Designing a minibinder against a Deinococcus DUF2314 protein

How can a small protein grip a surface where aromatic rings and prolines lie among charged side chains? It has to cover the greasy patches without stranding a charge or burying a polar group that has no partner. That is the problem posed by this site on a DUF2314 domain-containing protein from Deinococcus.

Target sequence, possibly one domain of the protein: MRWPEYDRDGFELLSAEERHAANPDTFWIPDVQVRSSLRRGQAAKLLFDIQFQEDGKPMLGTERMWVIVSRREGDVYVGVLDSVPRTTAPGDPLQTGVEVPFLPEHVCDAGNPPQEYSNGRLEQPAVRRWT

Starting binder, 77 residues: QKNRIFTAEEVLRLARLYARLKGINSFFFDEEVRKYIKRLGKDLLSDEDAAIIFLNIFGDDDIDFADFDFDELEAAQ

The predicted pose of the binder on its target:
Amino acid sequence: MRWPEYDRDGFELLSAEERHAANPDTFWIPDVQVRSSLRRGQAAKLLFDIQFQEDGKPMLGTERMWVIVSRREGDVYVGVLDSVPRTTAPGDPLQTGVEVPFLPEHVCDAGNPPQEYSNGRLEQPAVRRWT
Amino acid sequence: QKNRIFTAEEVLRLARLYARLKGINSFFFDEEVRKYIKRLGKDLLSDEDAAIIFLNIFGDDDIDFADFDFDELEAAQ
């Protein structure tokens, strides 16, 4: 499974573990046990580092967005983006409903939406499968 | 409004208003905010406490709470 690339996918994921290690008192993440045991239908908050255009120049900006966990392939999670990106343009590859691969190290928060909410996201075809 | 003191409910209301202003929507929003308030374990929260909560929710570490007028924001509700 390949990882996101700025020039191809419009974003990369930042390590929540590294940010926590740098600022443990002020940047909080779930315990590793929680981040490593997510199941289909649970939610993970990820740190998206998004490449966007400002006055014709490529820029980077971070957005914290939720994905709904769809599956796990070995140690790699695949989630479906549930949040609406604020820094992307129409037609950009990063949009609500696309698949996103991630690791426990990327997870800055976790949650348990009602089953019907998660099923609503996961029963729709992904806008873009991760390939 | 430096050195302002907030209750948990005031921080939650401020976070809701900020999220609405920024166009951020999350099914978990109230639960997420209350979780971070509970993690600090304080009944009354300083400007610095609120900034830590906003950093963890929104990723914004440069919010100037002196620019937020609770009365104006509440009136917009």

All structures and binding effects here come from computation, and none has been tested by experiment. Every substitution is in the binder. Each design is compared with the parent sequence, meaning the best one so far.

1. What happens with F27P and F28M together? Binder F27, in a loop, lies against target P113, P114 and Y117, while F28, in helix 2, meets target A43, W66 and G111 through P113. Predicted binding is stronger, and this becomes the parent sequence. P27 keeps only Y117, M28 keeps all but N112, and binder K35 gains a hydrogen bond to the target A110 backbone. Flexible methionine may fit better, or proline may steady the loop.

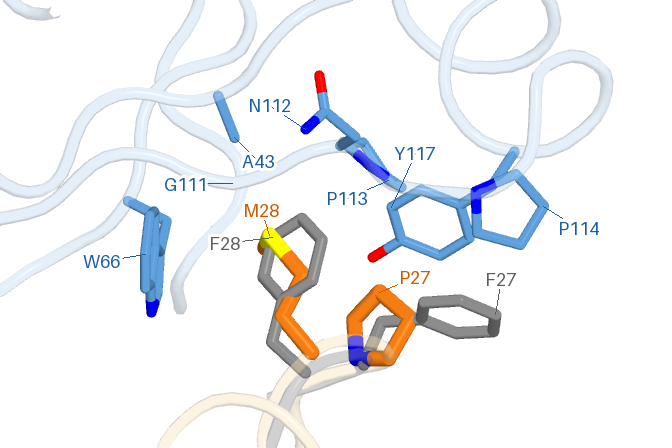
F28M and F27P near target A43, W66, P113 and Y117, with old side chains gray, new ones orange and target residues blue. Here and below, any dashes link polar atoms that lie close in one sampled model; the discussion ignores those that don't recur across predictions.

2. How does I57D fare in helix 3, where the isoleucine's backbone hydrogen-bonds to target K45? Computed binding goes down sharply. Aspartate keeps that bond and adds a salt bridge to K45, which perhaps cannot repay the loss of a hydrophobic side chain.

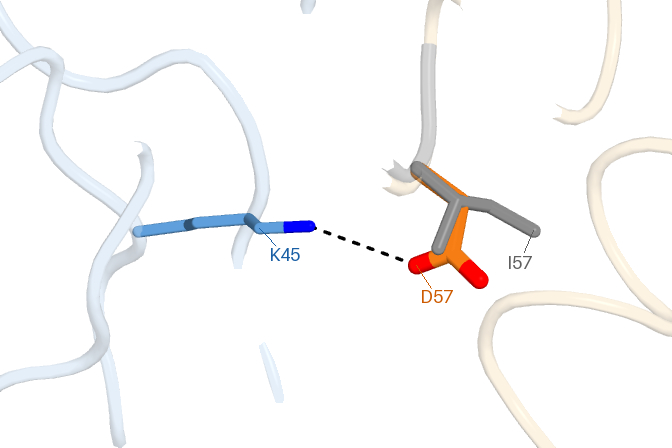
I57D beside target K45.

3. What do L55F and N56S do to helix 3? Both original residues bond to target R64 through their backbones, and N56 also rests against target W28 and hydrogen-bonds to the target backbone at T26 and W28. The modelled interface deteriorates badly. F55 only grazes the target, and S56 retains just the R64 bond, although binder G59 gains one too. Serine is probably too short to replace asparagine, but the phenylalanine may share the blame.

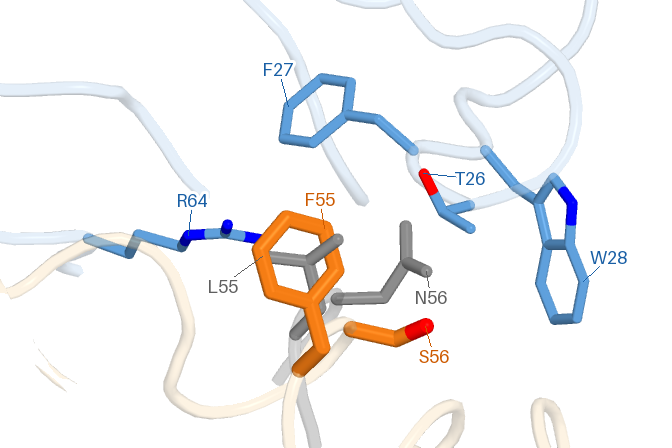
N56S and L55F with target T26, F27, W28 and R64.

4. What follows from K22N with P27L? Binder K22, in helix 1, sits near the similarly positive target R86, and P27 touches target Y117. Predicted binding is much weaker. N22 makes a backbone hydrogen bond to R86 and L27 still reaches Y117, but binder M28 trades target A43 for N112, and K35 loses its bond to target A110. Removing proline may unsettle the start of helix 2, though neither substitution is tested alone.

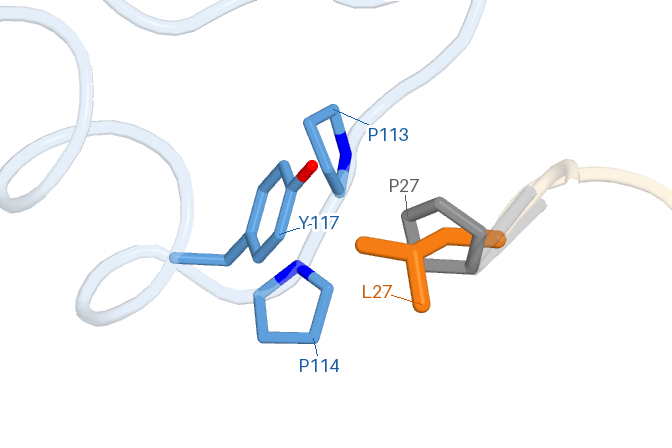
P27L beside target P113, P114 and Y117.

5. How do the smaller side chains of E32D and F58V behave? Binder E32 forms a salt bridge with target K45 near the negative target D109, and F58 brushes target R64. Computed binding drops steeply. Both positions keep their contacts, and binder D61 gains a salt bridge with target R19, so the contacts leave the loss unexplained.

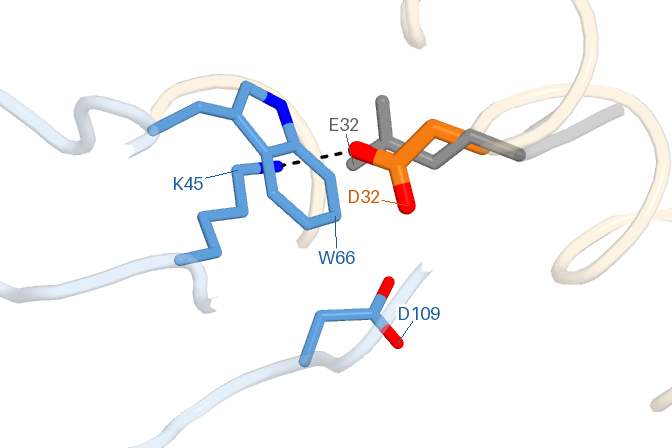
E32D among target K45, W66 and D109.

6. What is the effect of F29A plus L55R? Binder F29, in helix 2, has no lasting hold on the target, while the L55 backbone bonds to target R64. The modelled interface deteriorates greatly. R55 keeps that bond and adds one to target T26, but binder M28 loses target A43 and K35 loses target A110. Removing two hydrophobic side chains may loosen the binder's own fold.

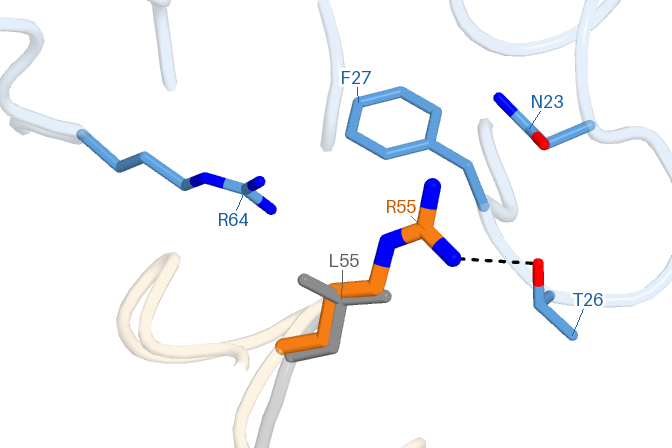
L55R near target N23, T26, F27 and R64.

7. What does K22E do, reversing the charge next to target R86? Computed binding goes up, and the substitution joins the parent sequence. E22 forms a salt bridge and a backbone hydrogen bond with R86. Farther off, binder G59 bonds to target R64 and binder D61 pairs with target R19. Turning repulsion into attraction is the likely cause.

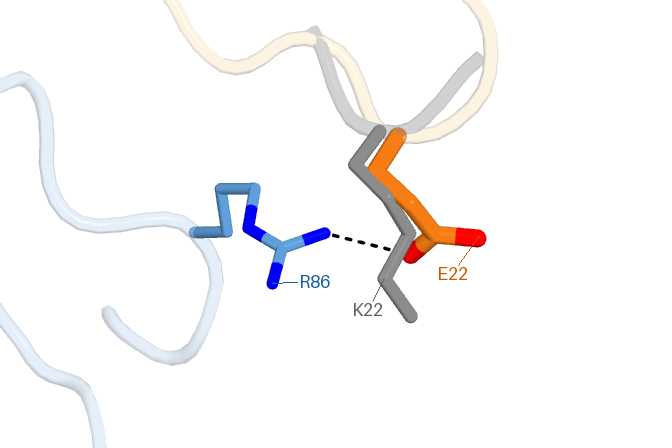
K22E beside target R86.

8. How does N56Y compare, replacing the asparagine that engages target T26, W28 and R64? Predicted binding is far weaker. Tyrosine hydrogen-bonds to the target backbone from T26 to W28, but its R64 bond is gone, and position 56, L40 and I52 of the binder all lose their packing against target W28. The ring seems to pry this cluster apart.

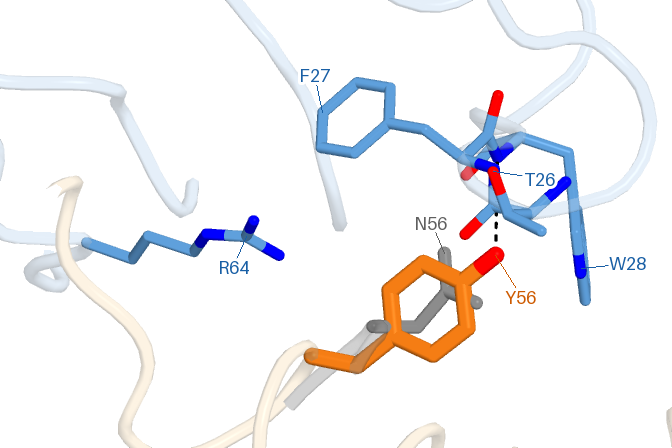
N56Y with target T26, F27, W28 and R64.

9. What comes of Y36D in helix 2, where tyrosine leans on target W28 and hydrogen-bonds to target D109? Computed binding falls a long way, and the binder can no longer be placed reliably. Aspartate presumably gives up the ring contact while bringing a negative charge toward D109.

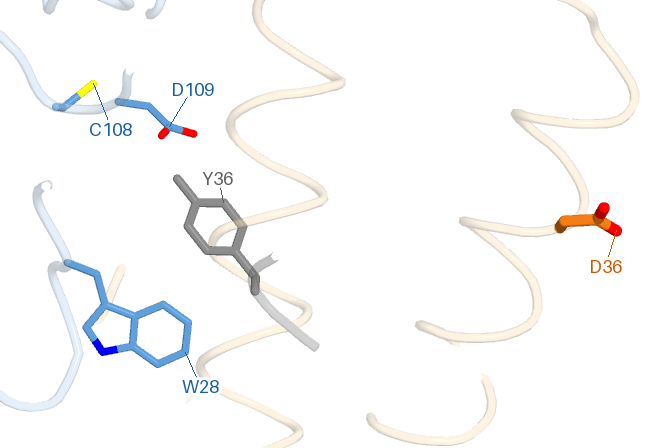
Y36D laid onto the parent's pose, near target W28, C108 and D109.

10. How do E22D and L40A play out? Binder E22 pairs with target R86, and L40, in helix 2, touches target W28. Predicted binding is weaker. D22 keeps the backbone bond but loses the salt bridge, and A40 falls short of W28. New salt bridges from binder D60 to target R19 and R64 do not compensate. Either shortened side chain could be responsible.

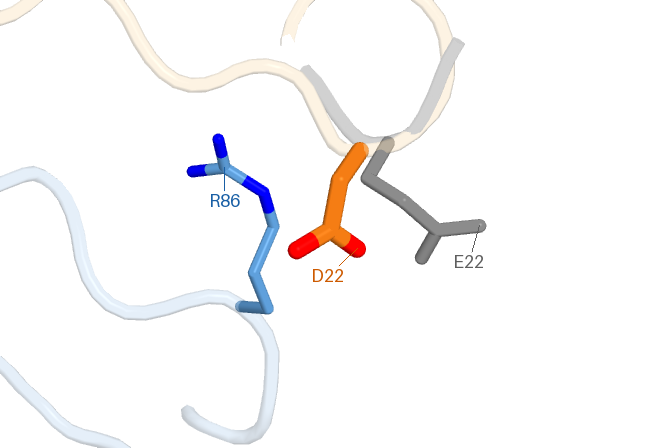
E22D beside target R86.

11. What happens when M28F accompanies L45F? Binder M28 nestles against target A43, W66, G111 and P113, whereas L45 is a loop residue with no persistent partner on the target. The modelled interface deteriorates markedly. F28 misses G111, F45 gains nothing, and binder K35 loses its bond to target A110. This fits a preference for methionine at 28, although F45 could instead disturb the fold.

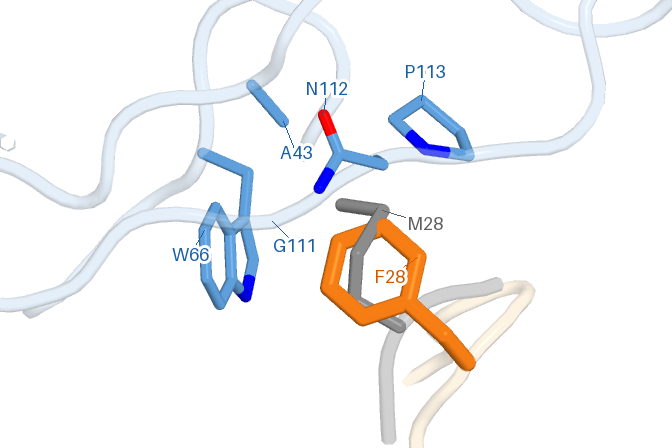
M28F among target A43, W66, G111, N112 and P113.

12. What about P27Q with M28R, at the binder positions covering target Y117 and the patch around W66? Computed binding goes down heavily, and no dependable arrangement of the complex emerges. These polar side chains probably suit the largely nonpolar surface poorly.

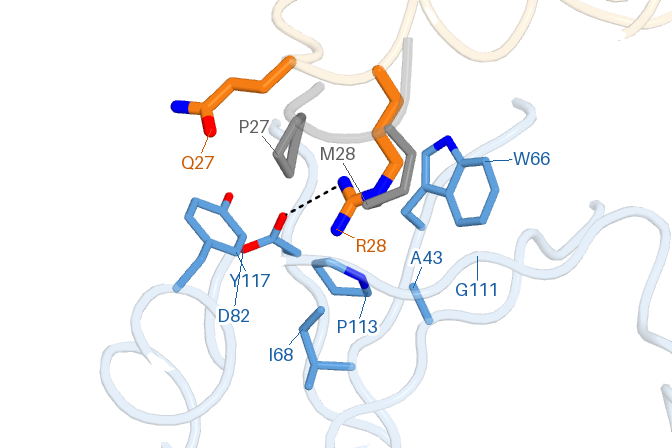
M28R and P27Q with target A43, W66, P113 and Y117.

13. Does R39K matter in helix 2, where arginine lies against target W28? Predicted binding is essentially unchanged, and the parent sequence keeps arginine. Lysine makes the same contact, suggesting that either long, positive side chain can cover the ring.

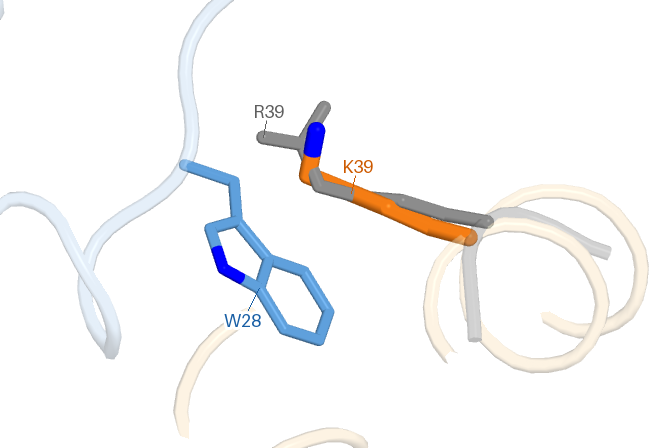
R39K beside target W28.

14. What do the two tyrosines of E31Y and L40Y bring to helix 2? Binder E31 skims target N112, and L40 contacts target W28. Predicted binding is much weaker. Y40 still meets W28, binder E32 gains contact with target W66, and Y31 takes over the bond to the target A110 backbone from binder K35. Crowding is possible, but these contacts offer no clear explanation.

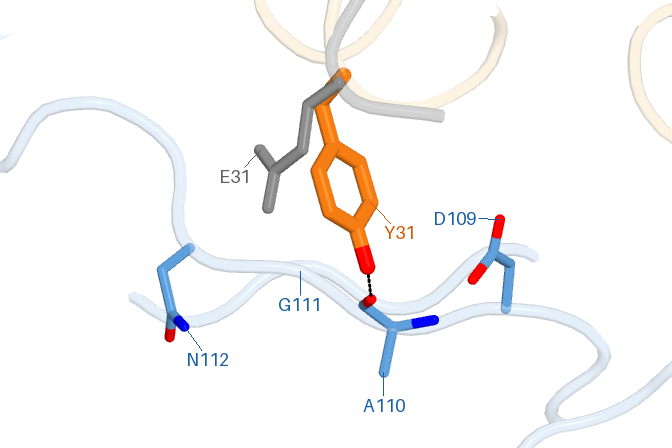
E31Y near target D109, A110, G111 and N112.

15. How does the binder respond to P27D and E32G? P27 rests on target Y117, and E32 both touches target K45 and pairs with its charge. Computed binding plunges, leaving the binder's position uncertain. Glycine cannot form the salt bridge and may weaken helix 2, while aspartate is likely a poor neighbour for Y117.

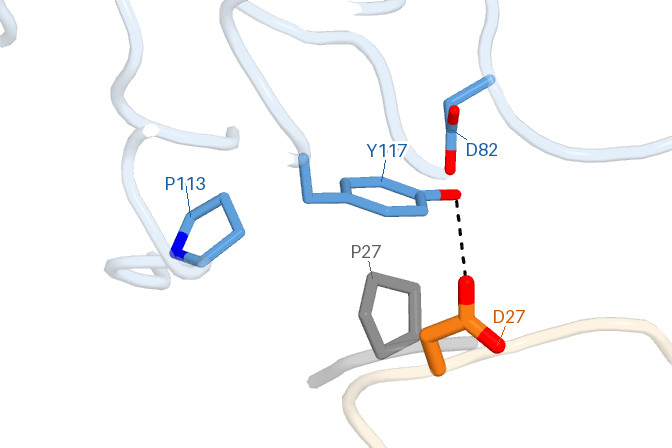
P27D with target D82, P113 and Y117.

16. What does I57Y do at the position whose backbone bonds to target K45? The modelled interface deteriorates severely, with no trustworthy docking of the two proteins. Since aspartate also fares badly here, isoleucine's compact, hydrophobic shape may be needed to seat helix 3.

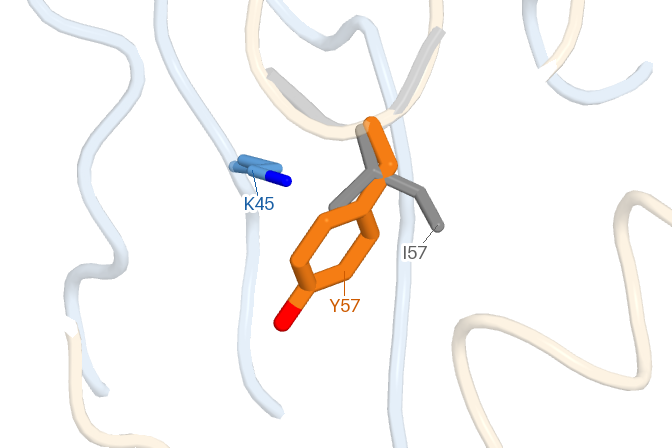
I57Y beside target K45.

17. What results from S26T with I52V? Binder S26, in a loop, makes glancing contact with target W66, and I52, in helix 3, touches target W28. Predicted binding is stronger, and both substitutions are kept. Binder T26 now sits against W66, V52 reaches target T26 as well as W28, and binder P27 adds target P114, though K35 loses its bond to target A110. Snugger packing is the likely reason, with each substitution's share unknown.

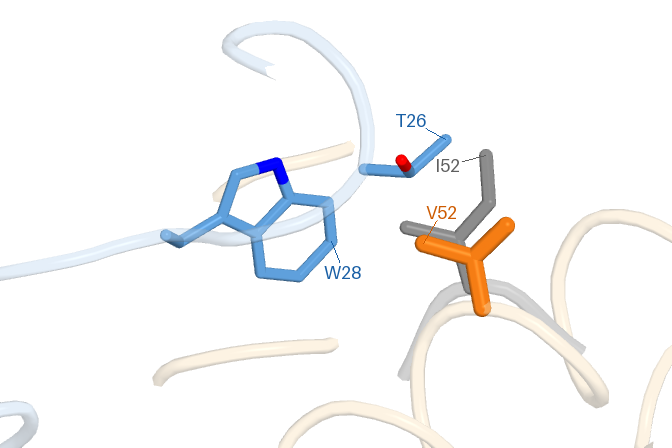
I52V beside target T26 and W28.

The best design overall carries K22E, S26T, F27P, F28M and I52V. Its predicted binding is far stronger than that of the starting binder, and its interface is modelled with confidence.

Final sequence: QKNRIFTAEEVLRLARLYARLEGINTPMFDEEVRKYIKRLGKDLLSDEDAAVIFLNIFGDDDIDFADFDFDELEAAQ

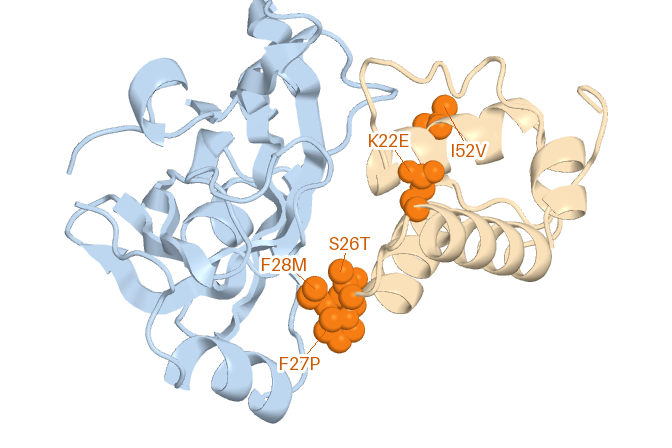
The final complex, with the target pale blue, the binder pale orange and side chains that differ from the start shown as orange spheres.

The predictions favor a binder that covers two aromatic patches. Around target W66, P113 and Y117, they favor binder T26, P27 and M28: two compact side chains followed by a flexible, nonpolar one. Around target W28, they favor tyrosine at binder position 36, arginine or lysine at 39, leucine at 40, valine at 52 and asparagine at 56, whose small amide can reach the target backbone.

Charge pairs flank these patches, with binder E22 meeting target R86, E32 meeting target K45 and K35 meeting target D109. Binder L55, N56, I57 and G59 add backbone hydrogen bonds to target R64 and K45. The support is most direct for E22, Y36, N56 and I57, where substitutions are tested singly.

The predictions argue against lysine facing target R86, aspartate at binder position 36 or 57, and tyrosine at 56 or 57. Less directly, they discourage polar replacements at 27 and 28 and shorter side chains at 22, 32 and 40. They favor a new salt bridge or hydrogen bond only when the surrounding fit is preserved.